A nanobody on the glutamate-rich helical face of a polyhydroxyalkanoic acid system family protein

Glutamate gives this site its character. Several glutamates line the helices that the binder faces, and beside them lies a greasy surface of leucine, isoleucine, alanine and valine, so a binder must answer both negative charge and bare hydrocarbon. The target is a polyhydroxyalkanoic acid system family protein from Candidatus Accumulibacter, possibly one domain of it. The binder is a nanobody, a single antibody domain that reaches its target mainly through three loops. Structures and outcomes alike were computed by a prediction model; none was measured in a laboratory.

Target sequence: MSEIIIRRRHDKSLAEARTAAEHMAGELQEEFGLDYAWDGNRMRFKRPGVTGELTLDEKEVSLSIRLGLLLFAVKPAIERAAHRYFDENFPV
Starting nanobody sequence: EVQLQASGGGLVQAGGSLRLSCAASRSILSTFTTGWYRQAPGKQRELVASIRSDGSTNYPDSVKGRFAISRDNAENTVYLQMNSLKPEDTAVYYCNTRLTRFVQFWGQGTQVTVSS

A model of the two together, with the target as the first chain:
């Protein structure tokens, strides 16, 4: 199973971090068809070939992505893209 | 890394037809959105057809009814059927496949020339 895990510190409040996460998810929902739902401070997301979750706490954002078999060949590109989305929304 | 090979361009008389092919080096086209773009000299690149992973398609008014995009997942190839070609369709045609704005790939261009 192909999995991507990213953890990053942030200096936002939980409310600000949630807003940043929703901005990322909204863009991906519109462009990419990614559905998401919150369960407390966890956002679970999915589309065909991609599932995962983003977890917020007071100091850290964590991301776990699971890829279907058709996307294994582009896993490095997806991982780089995830870092770039984080750079835009959770700058250090 | 994913590579896209665009082919099928050439010289054709107005009113004629051409079929462009965009072959992917990986089996990703069923999951990505793939489109054809064109760029004439001195003009900006414009979308002329796209096909989403669910098979839905989109066309600008300038080509609607004349162009048809399709996908063959077994061959990892997306096609553009161009009918009733006009001199104003003359351009370099490029294919693009995209998962997100940061995960996308472009093919090299193929020239289409439509003479009067």
């Amino acid at each position: 199973m192909s999995e991507i895990i990213i953890r990053r510190r942030h200096d936002k409040s939980l409310a600000e971090a949630r807003t940043a996460a929703e901005h990322m998810a909204g863009e991906l929902q519109e462009e990419f068809g990614l559905d998401y739902a919150w369960d407390g401070n966890r956002m679970r997301f999915k589309r065909p070939g991609v599932t995962g979750e983003l977890t917020l706490d007071e100091k850290e954002v964590s991301l776990s992505i699971r890829l279907g078999l058709l996307l294994f060949a582009v896993k490095p590109a997806i991982e780089r893209a995830a870092h770039r989305y984080f750079d835009e929304n959770f700058p250090v | 890394e994913v590579q896209l090979q665009a082919s099928g361009g050439g010289l054709v008389q107005a009113g004629g037809s051409l079929r462009l092919s965009c072959a992917a080096s990986r089996s990703i086209l069923s999951t990505f959105t793939t489109g054809w773009y064109r760029q004439a000299p001195g003009k900006q690149r414009e979308l002329v057809a796209s096909i989403r992973s669910d098979g839905s398609t989109n066309y600008p008014d300038s080509v609607k009814g004349r162009f048809a995009i399709s996908r063959d997942n077994a061959e990892n190839t997306v096609y553009l059927q161009m009918n009733s070609l006009k001199p104003e369709d003359t351009a370099v045609y490029y294919c693009n496949t995209r998962l997100t704005r940061f995960v996308q790939f472009w093919g090299q261009g193929t020239q289409v020339t439509v003479s009067s």

Residues are numbered sequentially along each chain as shown. In the starting design, the third loop did most of the work. Binder R101 formed salt bridges with target E27 and E88, and R98 paired with E31. Binder F102 lay against A81, R84, Y85 and E88, while L99 and V103 met I78 and F105 covered V74. In the first loop, the backbone of T31 hydrogen-bonded to target R47, and R26 and F32 touched A73 and V74. This design was the first current lead.

Introducing T100V and F102Y together, both in the third loop, left the binder's predicted affinity for the target about unchanged, so the starting design remained the lead. V100 kept the contacts of T100 with target L28, F32 and Y85. Y102 kept those of F102 and added a hydrogen bond to E88. The near tie probably reflects how closely each new side chain matched the old one in size.

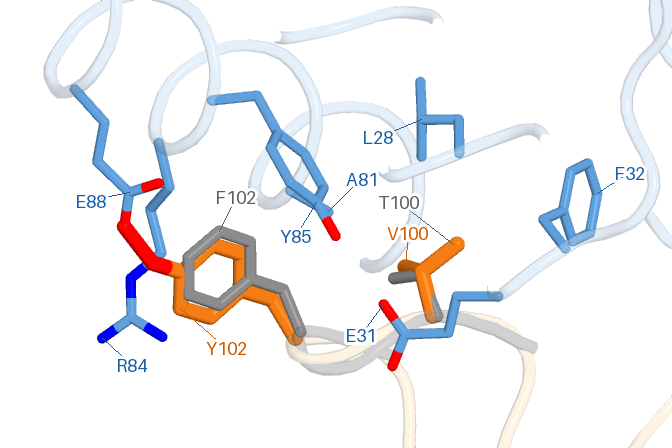
F102Y and T100V near target residues L28, F32, Y85 and E88, with the old side chains in gray, the new ones in orange and the target's residues in blue. Only one of the repeated predictions is pictured each time, with dashes for its possible hydrogen bonds; the text counts only contacts that most of the models share.

With T31L, in the first loop, predicted affinity improved over the current lead, and the substitution was carried forward. The backbone of residue 31 kept its hydrogen bond to target R47, while the leucine side chain gained contact with P48, L70 and L71. A greasy side chain likely suits these greasy neighbors better than threonine's small, partly polar one.

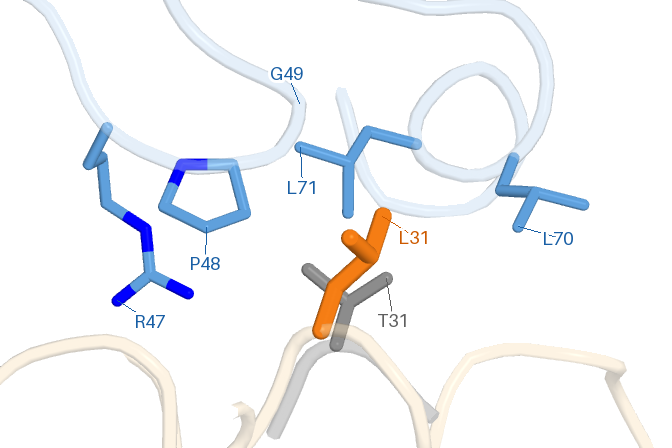
T31L in the first loop, beside target residues R47, P48, L70 and L71.

In the model, S27Y and F102V together rendered the binder far less sticky toward the target, and the lead stood. In the first loop, S27 had grazed L70, and Y27 only grazed V74. In the third loop, V102 still touched A81, R84 and Y85 but lost E88. R26 also lost A73, and R101 came close to the like-charged R84. The smaller side chain at 102 may have left the surface less well covered, though the pair does not show which substitution did the harm.

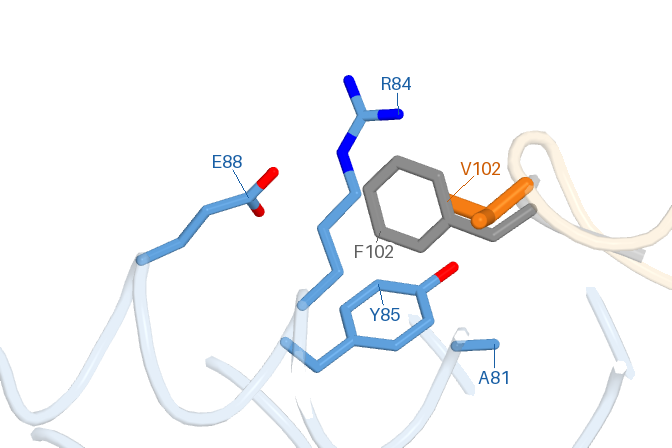
F102V in the third loop, with target residues A81, R84, Y85 and E88.

Introducing S30K and L99G together left predicted affinity for the target about the same, and the lead was kept. K30, in the first loop, gained contact with L70, which S30 had only brushed. G99, in the third loop, gave up the leucine's contacts with R47 and I78. Elsewhere, binder F32 met target F32, and T100 hydrogen-bonded to Y85. These gains may have offset the lost leucine, but the two substitutions cannot be separated.

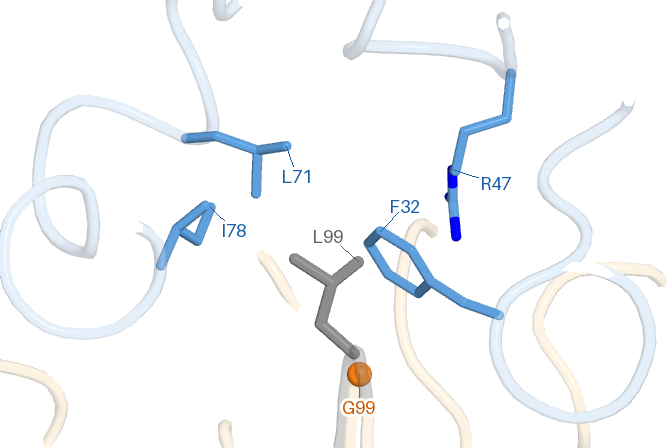
L99G in the third loop, with target residues F32, R47, L71 and I78.

With F105I, near the end of the third loop, predicted affinity diminished versus the current lead, which stayed in place. F105 had lain against target V74; I105 made no steady contact with the target. Isoleucine is also greasy, but it lacks the broad aromatic ring, and was probably too small to cover V74 from this position.

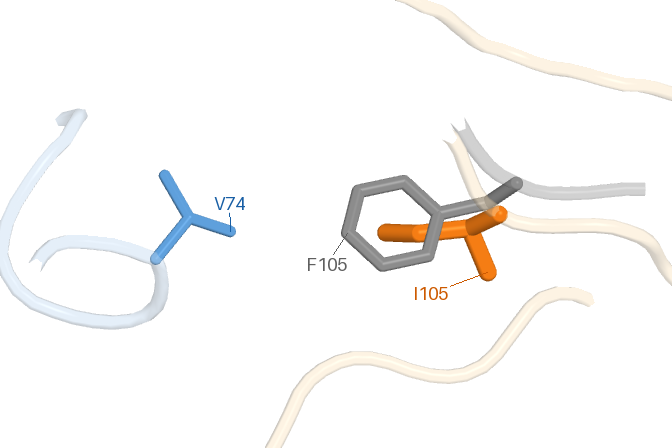
F105I in the third loop, facing target residue V74.

In the model, T33N rendered the binder stickier toward the target, and it became part of the lead. T33, in the first loop, had made no steady contact. The side chain of N33 hydrogen-bonded to the backbone of E31, and the side chain of R52, in the second loop, did the same. T100 lost its contact with target F32. The likely benefit is a polar group that can pair with the exposed backbone of a helix residue.

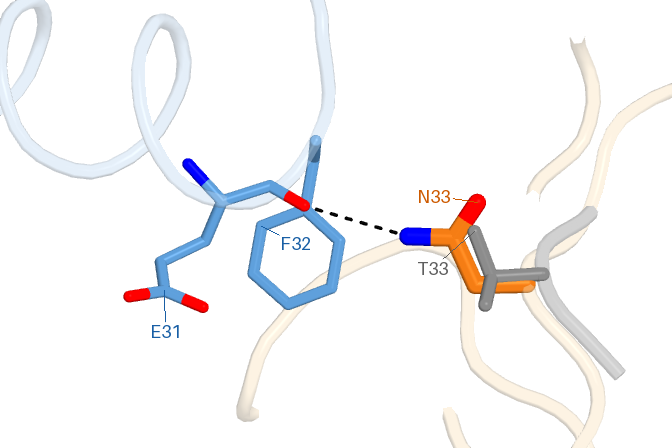
T33N in the first loop, near target residues E31 and F32.

Introducing F32I into the first loop decreased the binder's predicted affinity for the target, so the lead was unchanged. Binder F32 had only lightly touched L71 and V74, and I32 only lightly touched R47. The hydrogen bond from R52 moved from the backbone of E31 to that of E30. Losing the aromatic ring's light cover over greasy residues may have contributed, although these contacts were small to begin with.

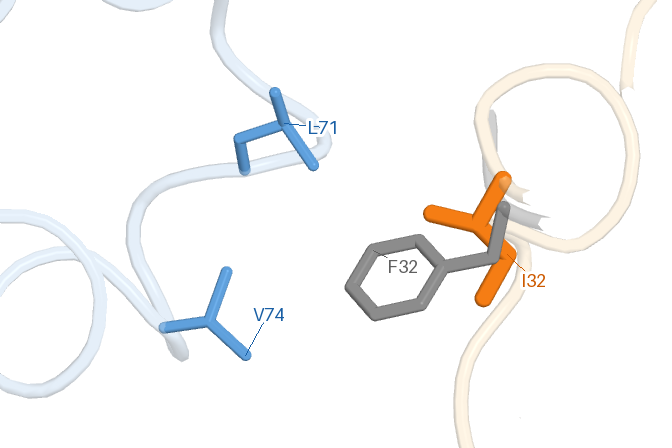
F32I in the first loop, with target residues L71 and V74.

With N33G and F102M together, predicted affinity fell far below that of the current lead, and neither substitution was kept. G33 has no side chain with which to bond to the backbone of E31, and that contact vanished. M102 kept A81, R84 and Y85 but lost E88. The hydrogen bonds from R52 to the backbone of E31 and from the backbone of R101 to Y85 also went. New contacts, including a salt bridge between R98 and E31, did not make up the loss. The missing polar group at 33 is a plausible cause, but the share due to methionine is unknown.

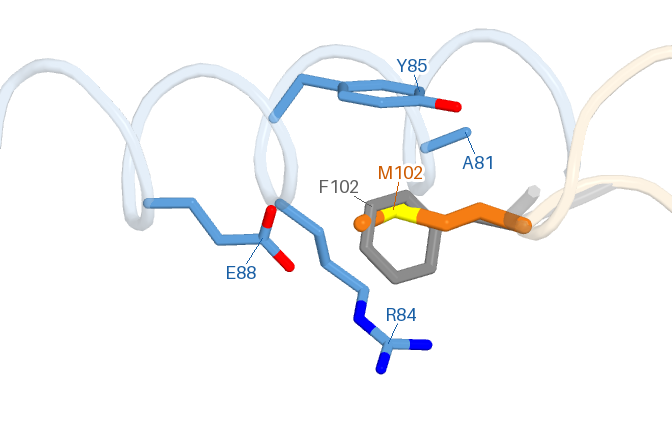
F102M in the third loop, with target residues A81, R84, Y85 and E88.

In the model, R52F rendered the binder less sticky toward the target, and the lead held. R52, in the second loop, had hydrogen-bonded to the backbone of E31; F52 made no steady contact. The bond from N33 to E31 was lost as well, along with T100's contact with L28. Phenylalanine's greasy ring cannot replace arginine's polar, positive group beside glutamates, which probably explains part of the drop.

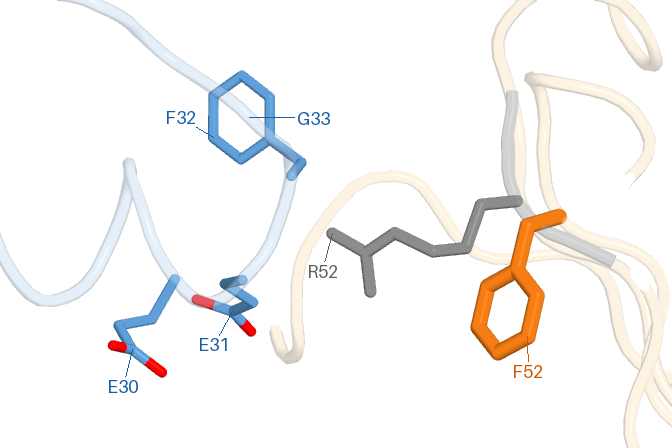
R52F in the second loop, near target residues E30, E31 and F32.

Introducing F102W decreased the binder's predicted affinity for the target, leaving the lead as it was. W102 touched the same four residues as F102: A81, R84, Y85 and E88. T100 gained contact with target F32, but the backbone of R101 lost its hydrogen bond to Y85. Tryptophan's greater bulk may have disturbed the neighboring loop.

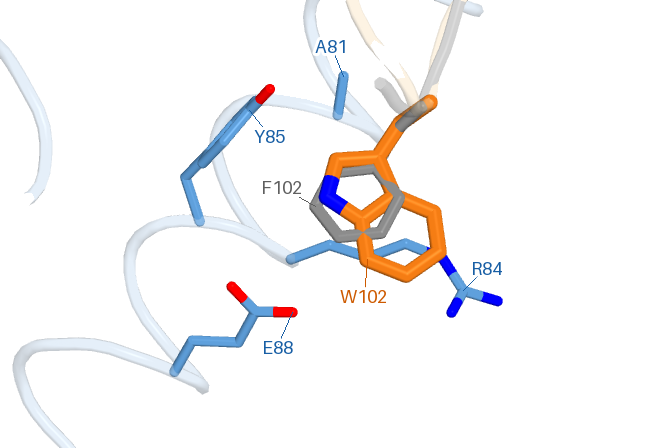
F102W in the third loop, with target residues A81, R84, Y85 and E88.

With F102V, now tested alone, predicted affinity diminished versus the current lead, which was retained. V102 kept A81, R84 and Y85 and lost E88, as it had alongside S27Y. Valine is considerably smaller than phenylalanine, and probably covers less of this surface.

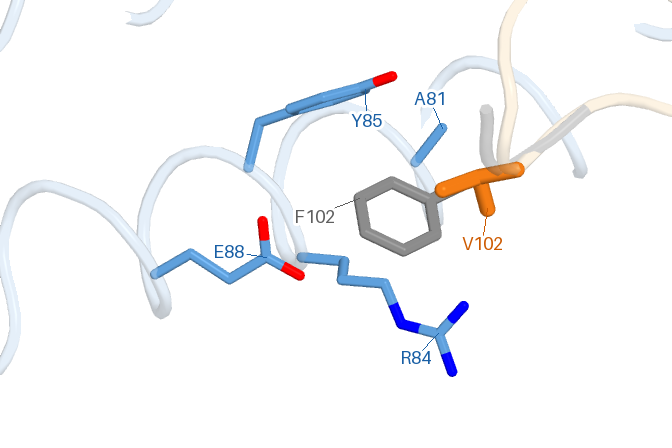
F102V as a single substitution, with target residues A81, R84, Y85 and E88.

In the model, F102I rendered the binder about as sticky toward the target as before, and the lead did not change. I102 showed the same contacts as V102, with A81, R84 and Y85 but not E88. The loss of E88 alone therefore does not account for valine's poorer result. Isoleucine's extra carbon may fill the space better.

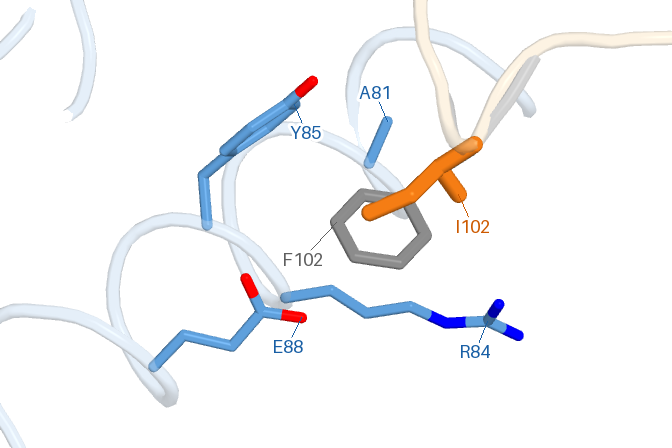
F102I in the third loop, with target residues A81, R84, Y85 and E88.

Introducing F102K decreased the binder's predicted affinity for the target by a large margin, and the lead was kept. K102 still touched A81, R84 and Y85, and it gained a salt bridge with E88. The backbone of R101 now hydrogen-bonded to E31 rather than Y85. The new salt bridge evidently did not pay for the change; a likely reason is that lysine brings a positive charge close to target R84 in place of a greasy ring.

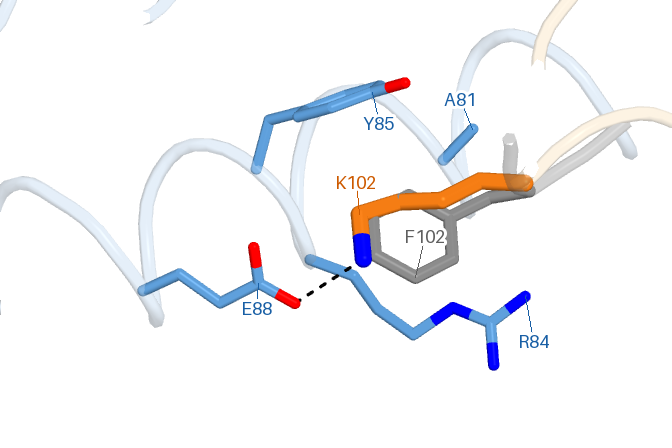
F102K in the third loop, with target residues A81, R84, Y85 and E88.

With L99D, in the third loop, predicted affinity dropped far below that of the current lead, which remained. L99 had lain against L71 and I78. With D99, the model could not settle on a reliable placement, so no new contacts can be read. An acidic side chain is a poor match for greasy residues, and on a surface rich in glutamate it probably also meets repulsion.

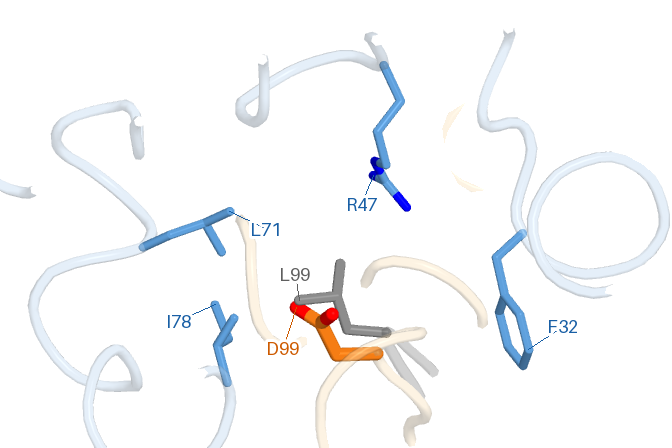
L99D, with the variant laid onto the earlier design's pose, near target residues F32, R47, L71 and I78.

In the model, R52K and R98A together rendered the binder stickier toward the target, and both were carried forward. K52, in the second loop, only grazed E30 and E31, without the hydrogen bond that R52 had made to the backbone of E31. In the third loop, A98 touched target F32 as lightly as R98 had. The contacts do not explain the gain, and neither substitution can be credited alone.

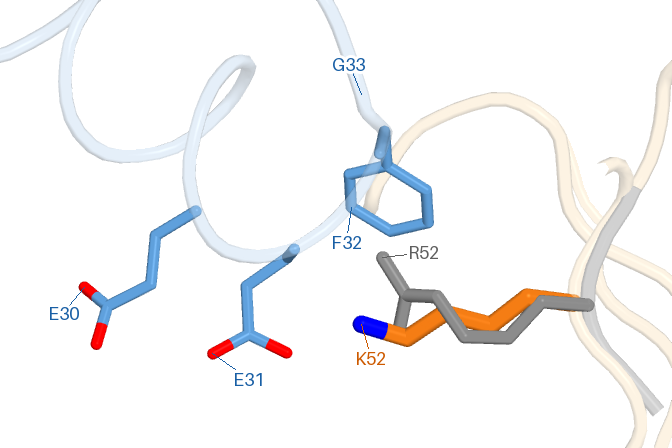
R52K in the second loop, near target residues E30, E31 and F32.

Introducing I28L and L31I together, both in the first loop, decreased the binder's predicted affinity for the target, and the lead stood. L28 grazed L70 just as I28 had. I31 kept the backbone hydrogen bond to R47 and the contacts with P48, L70 and L71, while L99 gained contact with R47. The listed contacts give no reason for the decline; a subtle difference in side-chain shape is possible.

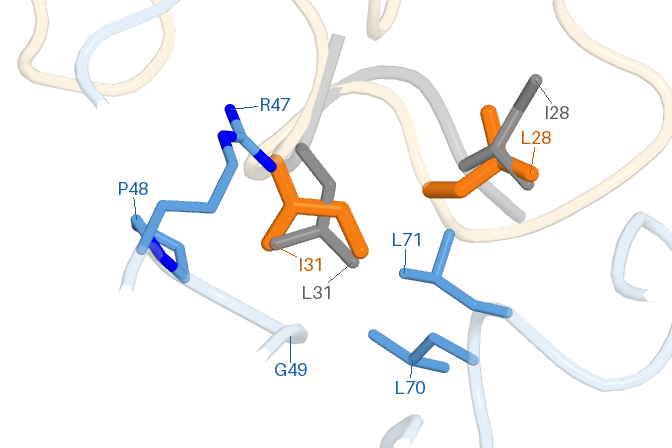
L31I and I28L in the first loop, near target residues R47, P48, L70 and L71.

With N33Y and R101Y together, predicted affinity fell far below that of the current lead, which was kept. Y33, in the first loop, lay against E31 and F32 but lost the hydrogen bond to the backbone of E31. Y101, in the third loop, gave up the salt bridges with E27 and E88 and met L28, F32 and L34 instead. The whole binder shifted on the target. Losing a positive charge between two glutamates is the likeliest cause, though the effect of Y33 is not separable.

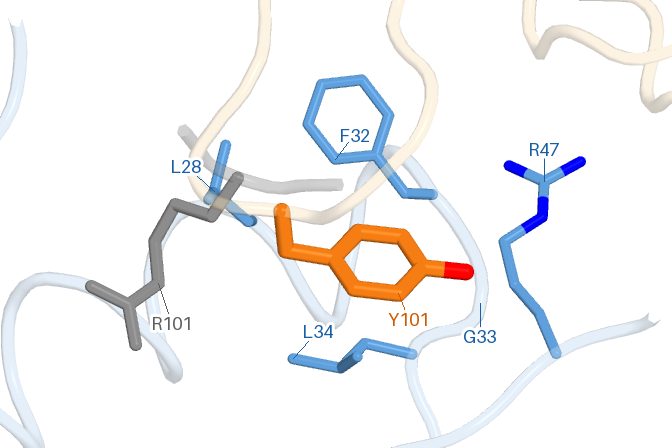
R101Y, with the old binder laid onto the new pose, near target residues L28, F32, L34 and R47.

In the model, L31Y and V103Y together rendered the binder far less sticky toward the target, and the lead was unchanged. Y31, in the first loop, kept every contact of L31 and added G49. Y103, in the third loop, kept A77 and I78 and added V74. Yet R26 lost A73, L99 lost L71 and F105 lost V74. Two bulkier side chains may have pushed their neighbors off the surface, but the pair does not show which mattered more.

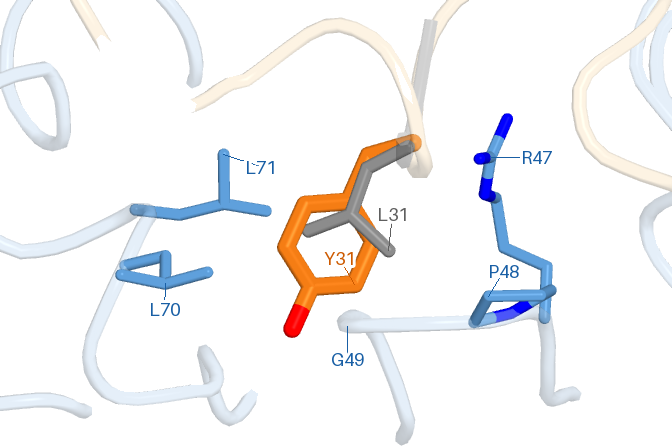
L31Y in the first loop, near target residues R47, P48, G49, L70 and L71.

The overall best was thus the design carrying T31L, T33N, R52K and R98A. It was predicted to bind far better than the starting design, and the model was confident of its interface.

Final nanobody sequence: EVQLQASGGGLVQAGGSLRLSCAASRSILSLFNTGWYRQAPGKQRELVASIKSDGSTNYPDSVKGRFAISRDNAENTVYLQMNSLKPEDTAVYYCNTALTRFVQFWGQGTQVTVSS

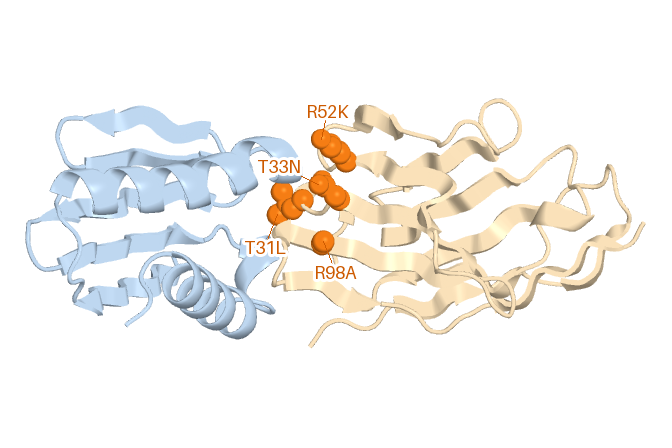
The whole final complex, with the target in pale blue, the binder in pale orange and the side chains that differ from the starting design as orange spheres.

Taken together, the predictions favor a binder that treats this target as two surfaces. Against the greasy one, they favor leucine at 31, over threonine and apparently over isoleucine and tyrosine, though those two were tried only in pairs. They favor phenylalanine at 32 and 105, where isoleucine did worse. Position 102 wants a greasy side chain of middling size: phenylalanine and isoleucine ranked alike, as did tyrosine when paired with T100V, whereas valine, tryptophan and especially lysine fell behind. At 99, aspartate should be avoided; the need for leucine itself is less certain, since glycine paired with S30K held level.

Against the glutamates, the predictions favor asparagine at 33, whose side chain bonds to the backbone of E31, and a positive residue at 52, where phenylalanine did worse. Arginine at 101 bridges E27 and E88 and looks worth keeping, though it was replaced only together with N33. Arginine at 98 appears dispensable, with the caution that its loss was tested only beside R52K. Added contacts did not by themselves promise a better prediction, as lysine at 102 showed.